The target was a nuclear transport factor 2 family protein from Dyella, and the binder was an antibody Fv.

Target sequence: MNIDLEAGLHPTVHRAISALQGGDKLAWLTCFTAAAKLFDNGKRGNFHQFSRDSVGVMHFIAIEHIDSDGRGLRGWLHLDHREEVIAYFKFRVDSTEMCSRLDVARLEGAQHLSLQDDR

Starting binder: VH: EVQLVQSGAEVKKPGSSVKVSCKASGGFTILIIISWVRQAPGQGLEWMGAIIIDFGSANYAQKFQGRVTITADESTSTAYMELSSLRSEDTAVYYCARVTWENFAAQYWGQGTLVTVSS VL: NFMLTQPHSVSESPGKTVTISCTRSSGSFGSSPAQWYQQRPGSAPTTVIYENSKRPSGVPDRFSGSIDSSSNSASLTISGLKTEDEADYYCQSFDRSTTSVIFGGGTKLTVL

Co-folded model of the target and the binder:
């Protein structure tokens, strides 16, 4: 998958999204603090489980908007089972330049984005 | 408490492969990351790659890309490093280390495995 | 990848203080901290400093670490030198852009 990421992303967020796009779980984890928190449509999730189950499965196929601070992005996200949704990822970058929180949301409905949901 | 026990020394011919094991025991953590580092006689430490045992995801130093394969068996908490197409300059002590994910700071080191490549 | 440069050797007398430097070619230790490892002859390395200045349990407080942003360097300082401190010392940092561990070339400490 080849997404043009050069414009507008905070450097740490750029590394995290590049790792997501390449399915590189270790590079992904190194962008985050050990205590990093995940929120999925506002509900507290398990960040480590998300990293295990979702990196290498989900990726952006198009990016439509990058927030002015470079720490959030909205775009078309490929999910498991060939589903594509409009999603928003927001990163909190702390004073050490590491991500301490990730908020993910599907923008077309109330369903959670996380692949770790037990259905 | 935490221990990393490596497989024993090996003597190999040029052109062959070697597979070194590193079994992690003791301690509690949600993720076990094993880094592989080698040291040729009289030389410094050289990083080869790392793996997240729990995820099976590995990353490699550019120098070793294509010759090194790092794998894991989560059920036994064991990591493996296999180096192929051996040459005399691959003669070294091979160490595993359990590292933090944020900074790859070694918390514990294995005892080392001497691999000698000679004709 | 950036490089970490250490002096090849340093020496000092028992009871004195020595400082071993580690200069990085780019980036900063503020965002990518330094670790320090001690290796005695014939032994595996052991960690004496992590995250620039922290000591693992069991490491004496005469070992200390610091960074200096103006020279882009990390330092390992060993006070009250003992003959058992004679070893090779390696600094290490992490290059996040390549997901790679970088070691300095090592410094041989001699206690005269």
């Amino acid at each position: 998958m080849n997404i043009d990421l050069e414009a507008g992303l905070h450097p740490t967020v750029h590394r995290a999204i590049s790792a997501l796009q390449g399915g590189d779980k270790l590079a992904w984890l190194t962008c985050f603090t050990a205590a990093a928190k995940l929120f999925d449509n506002g509900k507290r999730g398990n960040f480590h489980q998300f990293s295990r189950d979702s990196v290498g499965v989900m990726h952006f196929i198009a990016i439509e908007h990058i927030d002015s601070d470079g720490r959030g992005l909205r775009g078309w996200l490929h999910l498991d089972h060939r589903e594509e949704v409009i999603a928003y990822f927001k990163f909190r970058v702390d004073s050490t330049e590491m991500c301490s929180r990730l908020d993910v949301a599907r923008l077309e409905g109330a369903q959670h984005l996380s692949l770790q949901d037990d259905r | 408490e935490v221990q990393l026990v490596q497989s024993g020394a090996e003597v190999k011919k040029p052109g062959s492969s070697v597979k070194v094991s590193c079994k992690a025991s003791g301690g509690f953590t949600i993720l076990i990351i094993i880094s592989w580092v080698r040291q040729a006689p009289g030389q410094g430490l050289e990083w080869m790659g790392a793996i997240i045992i729990d995820f099976g995801s590995a990353n490699y130093a550019q120098k070793f890309q294509g010759r090194v394969t790092i794998t894991a068996d989560e059920s036994t908490s064991t990591a493996y490093m296999e180096l192929s197409s051996l040459r005399s300059e691959d003669t070294a002590v091979y160490y595993c280390a359990r590292v933090t994910w944020e900074n790859f700071a070694a918390q514990y080191w294995g005892q080392g495995t001497l691999v000698t490549v000679s004709s | 990848n950036f490089m970490l440069t250490q002096p090849h050797s340093v020496s000092e007398s028992p009871g004195k203080t020595v400082t071993i430097s580690c200069t990085r070619s780019s980036g900063s230790f503020g965002s990518s901290p330094a670790q320090w490892y001690q290796q005695r002859p014939g032994s595996a390395p052991t960690t004496v400093i992590y995250e620039n200045s922290k000591r693992p349990s069991g490491v004496p407080d005469r070992f200390s670490g610091s960074i200096d942003s103006s020279s882009n360097s990390a330092s390992l300082t060993i006070s009250g030198l003992k003959t058992e401190d004679e070893a090779d010392y390696y600094c290490q940092s992490f290059d996040r852009s390549t997901t790679s561990v970088i070691f300095g070339g090592g410094t041989k400490l001699t206690v005269l």

The site was mostly helical. Target Lys25, Leu26, Ala27, Leu29 and Thr30 formed a largely nonpolar helical stretch, flanked by Asp24 and by Phe32, Thr33 and Ala34 in loops. Target Arg15, His48, Ser51 and Arg52 lay in other helical segments, and Met98 in a strand. Numbering ran sequentially along each chain, with no antibody scheme, and binder residues are marked heavy or light. All structures and binding effects described here were computed, and none was measured at the bench.

Against the running best, at this point the starting design, the light Phe94→Tyr variant lost on predicted affinity. Both rings lay against target Thr30 from this CDR-L3 position, and the added hydroxyl found no hydrogen-bond partner on the target. A bigger, more polar side chain may have been harder to accommodate there.

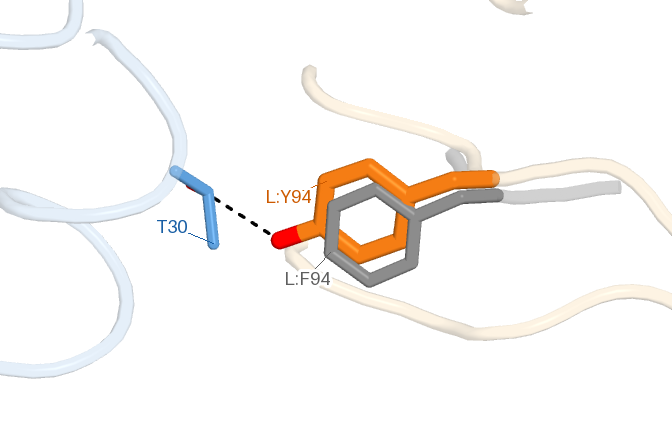
Light Phe94→Tyr beside target Thr30, with the old side chain in gray, the new one in orange and the target in blue. The close-ups each come from a single predicted structure, whose polar contacts are dashed; the text follows the consensus of the predictions, so the two can differ.

For the binder in complex with the target, heavy Phe104→Met was modelled as a strongly affinity-enhancing change. This CDR-H3 residue touched target Leu26 before and after, so no new partner explained the gain. Methionine is hydrophobic but flexible, and it plausibly fitted around the branched leucine better than a rigid ring. The variant became the running best.

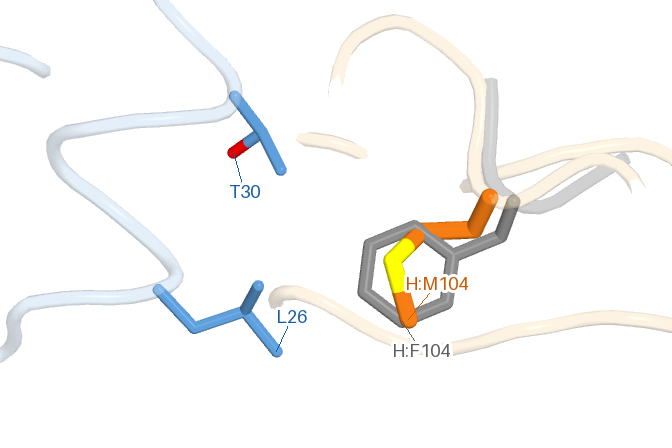
Heavy Phe104→Met with target Leu26 and Thr30.

Heavy Phe55→Tyr left predicted binding flat versus the running best. In CDR-H2, tyrosine kept the phenylalanine's contacts with target Lys25, Leu29, Ser51 and Arg52 and added a hydrogen bond to the backbone of target His48. That bond may only have repaid the cost of taking the hydroxyl out of water. Phenylalanine stayed.

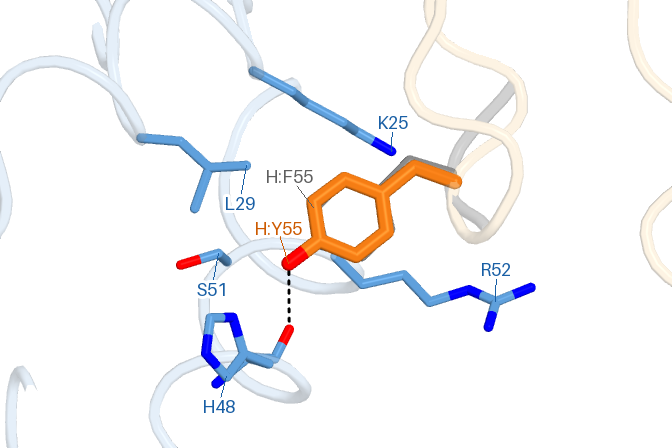
Heavy Phe55→Tyr among target Lys25, Leu29, His48, Ser51 and Arg52.

Introduced into the binder, heavy Trp101→His gave an improved computed affinity. The CDR-H3 tryptophan had rested against target Leu29, Thr33 and Ala34 and hydrogen-bonded to the backbone of target Phe32. Histidine kept that bond and the contacts with Leu29 and Ala34, and it also bonded to the Thr33 backbone. A compact ring able to both donate and accept hydrogen bonds seemed better suited to the main chain of this target loop. The substitution was carried forward.

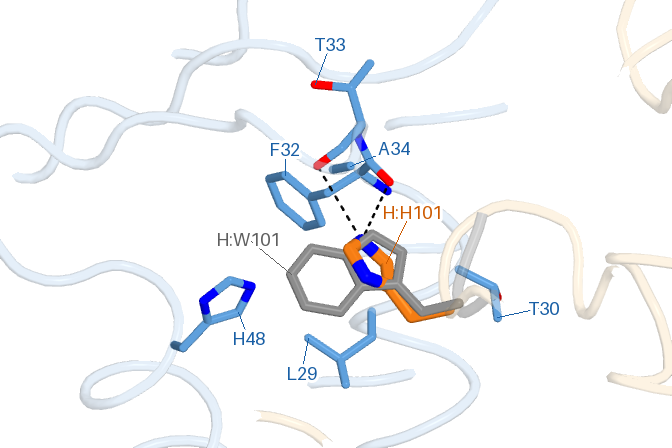
Heavy Trp101→His with target Leu29, Thr30, Phe32, Thr33, Ala34 and His48.

Against the running best, the light Ser97→His variant tied on predicted affinity. Neither residue made a lasting contact with the target from this CDR-L3 position, which probably explained the indifference. Serine was retained.

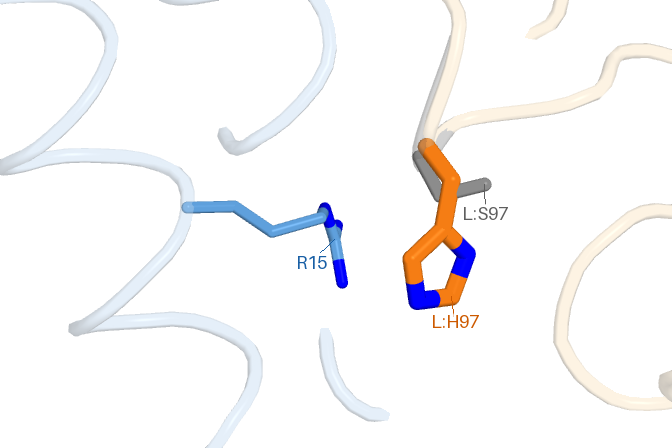
Light Ser97→His and target Arg15.

In the modelled complex, light Arg96→Tyr was an affinity-neutral change. The CDR-L3 arginine had touched target Arg15 and Met98 and hydrogen-bonded to the backbone of target Thr30, at the price of holding its positive charge near that of Arg15. Tyrosine lay against Arg15 and Thr30, giving up the hydrogen bond and the Met98 contact, while heavy His101 gained a bond to the backbone of target Leu29. That gain and the relief from charge repulsion may have balanced the losses. Arginine stayed.

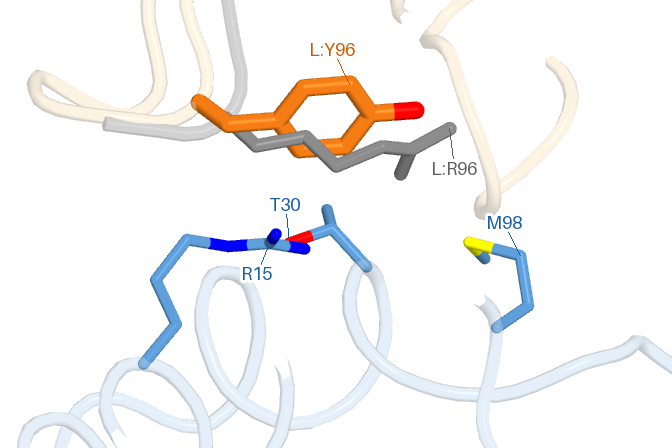
Light Arg96→Tyr with target Arg15, Thr30 and Met98.

With heavy Phe55→Glu, predicted binding was down versus the running best. Glutamate formed salt bridges with target Lys25 and Arg52 but no longer reached target Leu29 or Ser51, and heavy Leu31 came away from target His48. A new contact between heavy Ile33 and target Leu26 did not make up the difference. Salt bridges near solvent often yield little net energy, and this patch appeared to favor a broad ring against its long basic side chains over a matching charge. The substitution was dropped.

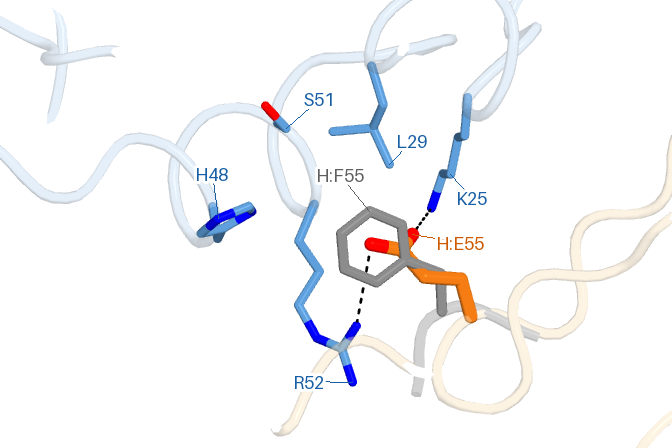
Heavy Phe55→Glu among target Lys25, Leu29, His48, Ser51 and Arg52.

Introduced into CDR-H2, heavy Ile52→Trp gave a severely compromised predicted affinity. Isoleucine had sat against target Lys25 and Leu26. The tryptophan variant could not be placed reliably on the target, so its contacts were unknown. One likely reading was that the indole was too large for the space against the helix. Isoleucine was kept.

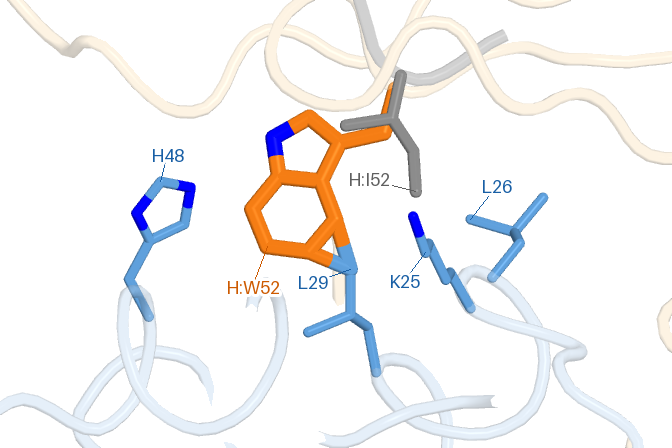
Heavy Ile52→Trp with target Lys25, Leu26, Leu29 and His48.

The heavy Asp54→Ser variant tied with the running best on computed affinity. The CDR-H2 aspartate had only grazed target Arg52, whereas serine hydrogen-bonded to it through its own backbone. Such a bond needs no particular side chain, and the negative charge had apparently contributed little. The running best was unchanged.

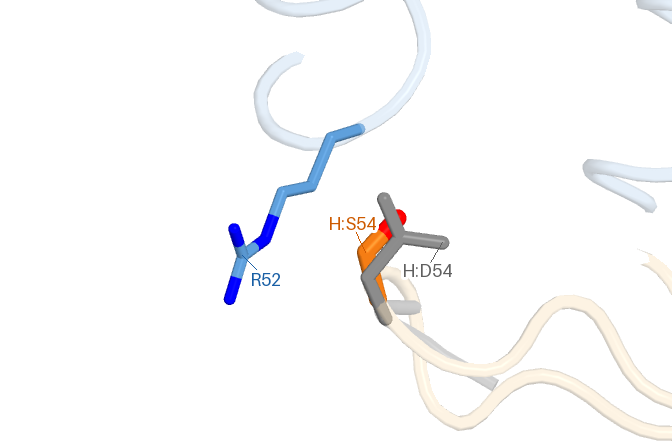
Heavy Asp54→Ser beside target Arg52.

For the bound Fv, light Phe94→Leu was predicted to be an affinity-enhancing change. Leucine kept the contact with target Thr30. Elsewhere, heavy Met104 now reached Thr30 too and heavy Ile33 met target Leu26, although heavy Glu102 lost its hydrogen bond to the backbone of target Ala34. Taken with the tyrosine result, this suggested that a smaller nonpolar side chain let the surrounding loops settle more closely on the helix. The variant became the running best.

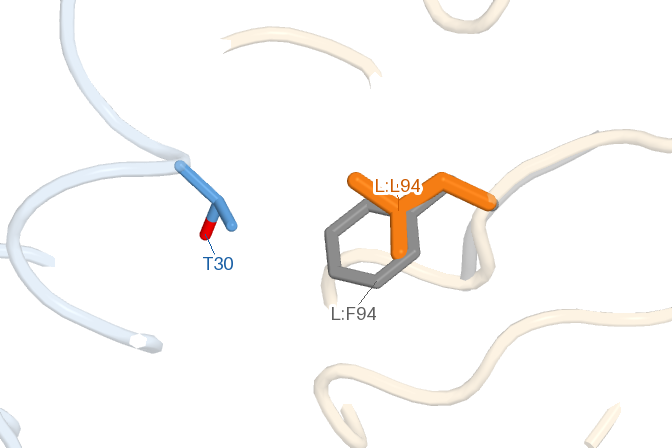
Light Phe94→Leu beside target Thr30.

Light Arg96→Trp brought modelled binding down versus the running best. Tryptophan touched only target Arg15, forfeiting the arginine's contact with target Met98 and its bond to the backbone of target Thr30. Heavy Glu102 picked up Met98, but heavy Met104 lost Thr30. Tyrosine, in an earlier background, had also removed the charge, yet it had stayed on Thr30 and tied, so the weaker hold on that threonine was a plausible cause. Arginine was again retained.

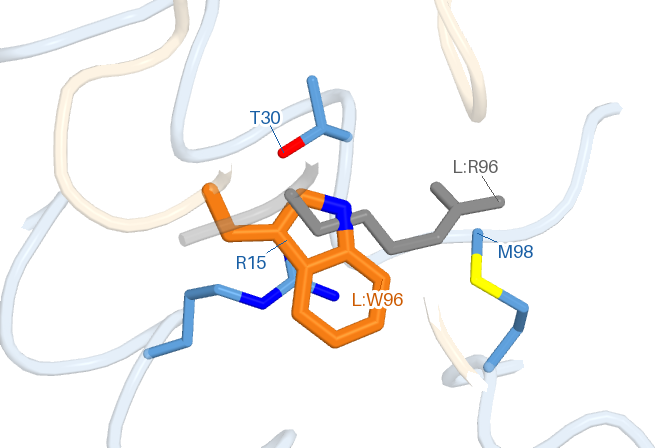
Light Arg96→Trp with target Arg15, Thr30 and Met98.

When heavy Phe55→Trp was introduced, the expected affinity was conserved. In the running best, phenylalanine touched target Lys25, Ser51 and Arg52, and the larger indole extended to target Leu29 as well. The extra reach brought no clear benefit, in keeping with a position that accepted any of the aromatic rings tried. The substitution was not carried forward.

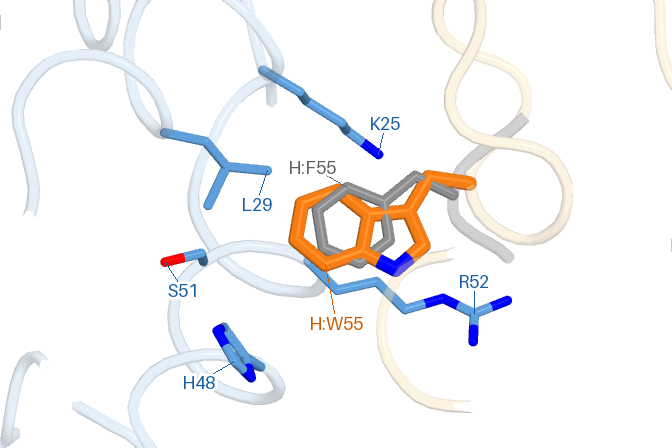
Heavy Phe55→Trp among target Lys25, Leu29, His48, Ser51 and Arg52.

Against the running best, the light Thr99→Phe variant lost heavily on predicted affinity. The CDR-L3 threonine had nestled against target Leu26 and Ala27. Phenylalanine kept Leu26 but traded Ala27 for target Thr30, which heavy Met104 no longer touched. The loss came even though heavy Ile30 reached target His48 and heavy Glu102 both touched target Met98 and regained its bond to the backbone of target Ala34. The ring may have wedged against the helix and disturbed a close fit that mattered more than those additions. Threonine stayed.

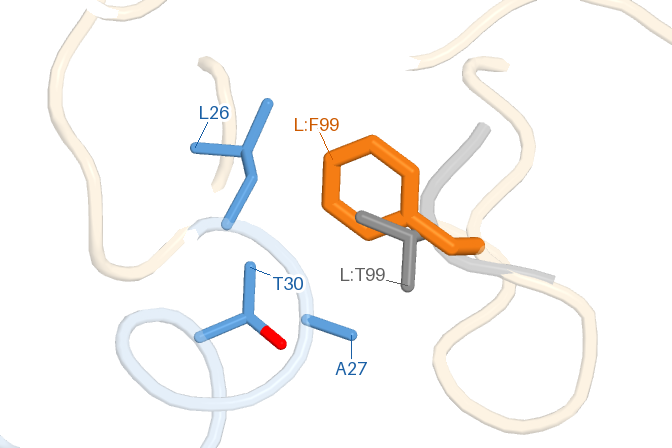
Light Thr99→Phe with target Leu26, Ala27 and Thr30.

In the computed complex, heavy Leu31→Tyr was an affinity-neutral change. The CDR-H1 leucine had touched target His48, and tyrosine added target Leu29. Heavy Ile30 also met His48, and heavy Phe55 met Leu29. The contacts did not explain why this brought no gain, and leucine was kept.

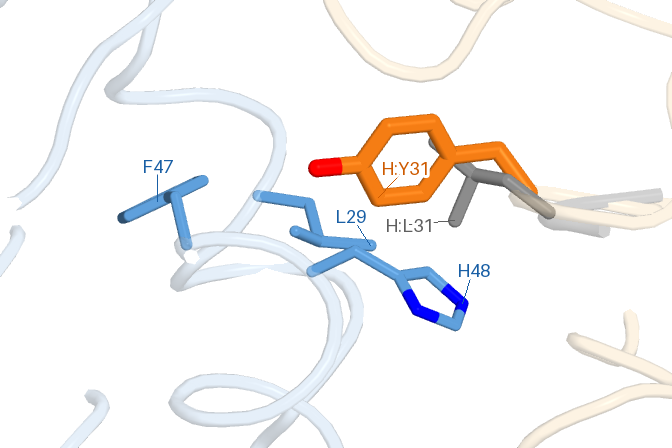
Heavy Leu31→Tyr with target Leu29, Phe47 and His48.

The best design overall carried heavy Phe104→Met, heavy Trp101→His and light Phe94→Leu. It was predicted to bind far better than the start, and its interface was modelled with confidence.

Final binder: VH: EVQLVQSGAEVKKPGSSVKVSCKASGGFTILIIISWVRQAPGQGLEWMGAIIIDFGSANYAQKFQGRVTITADESTSTAYMELSSLRSEDTAVYYCARVTHENMAAQYWGQGTLVTVSS VL: NFMLTQPHSVSESPGKTVTISCTRSSGSFGSSPAQWYQQRPGSAPTTVIYENSKRPSGVPDRFSGSIDSSSNSASLTISGLKTEDEADYYCQSLDRSTTSVIFGGGTKLTVL

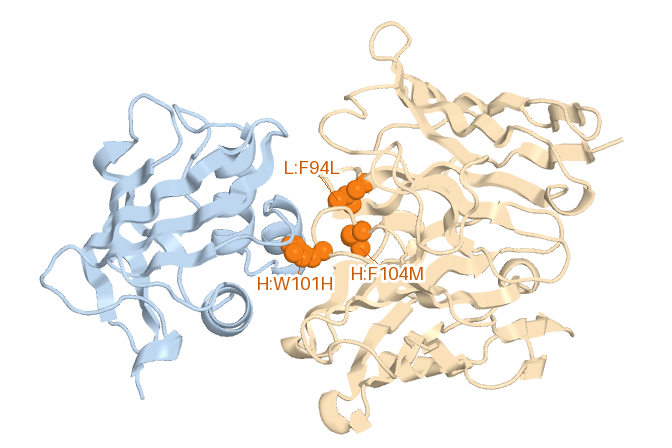
The whole final complex, with the target in pale blue, the binder in pale orange and the side chains that differ from the start as orange spheres.

Overall, the predictions favored moderately sized, mostly nonpolar side chains against the target helix from Lys25 to Thr30: flexible methionine at heavy 104, leucine at light 94, isoleucine at heavy 52 and small threonine at light 99. At heavy 101 they favored a compact polar ring that could hydrogen-bond to the backbone of target Phe32 and Thr33. Heavy 55 did best as an aromatic ring against target Lys25 and Arg52, and light 96 as arginine or tyrosine, both of which engaged target Thr30. The final model also held a hydrogen bond from heavy Asn59 to target Asp24 and a salt bridge from heavy Glu74 to target Arg52, though neither was tested. Heavy 31, heavy 54 and light 97 were indifferent to the substitutions tried. The changes to avoid, on these predictions, were bulky rings at heavy 52 and light 99 above all, along with tyrosine at light 94, tryptophan at light 96, and trading the ring at heavy 55 for a negative charge.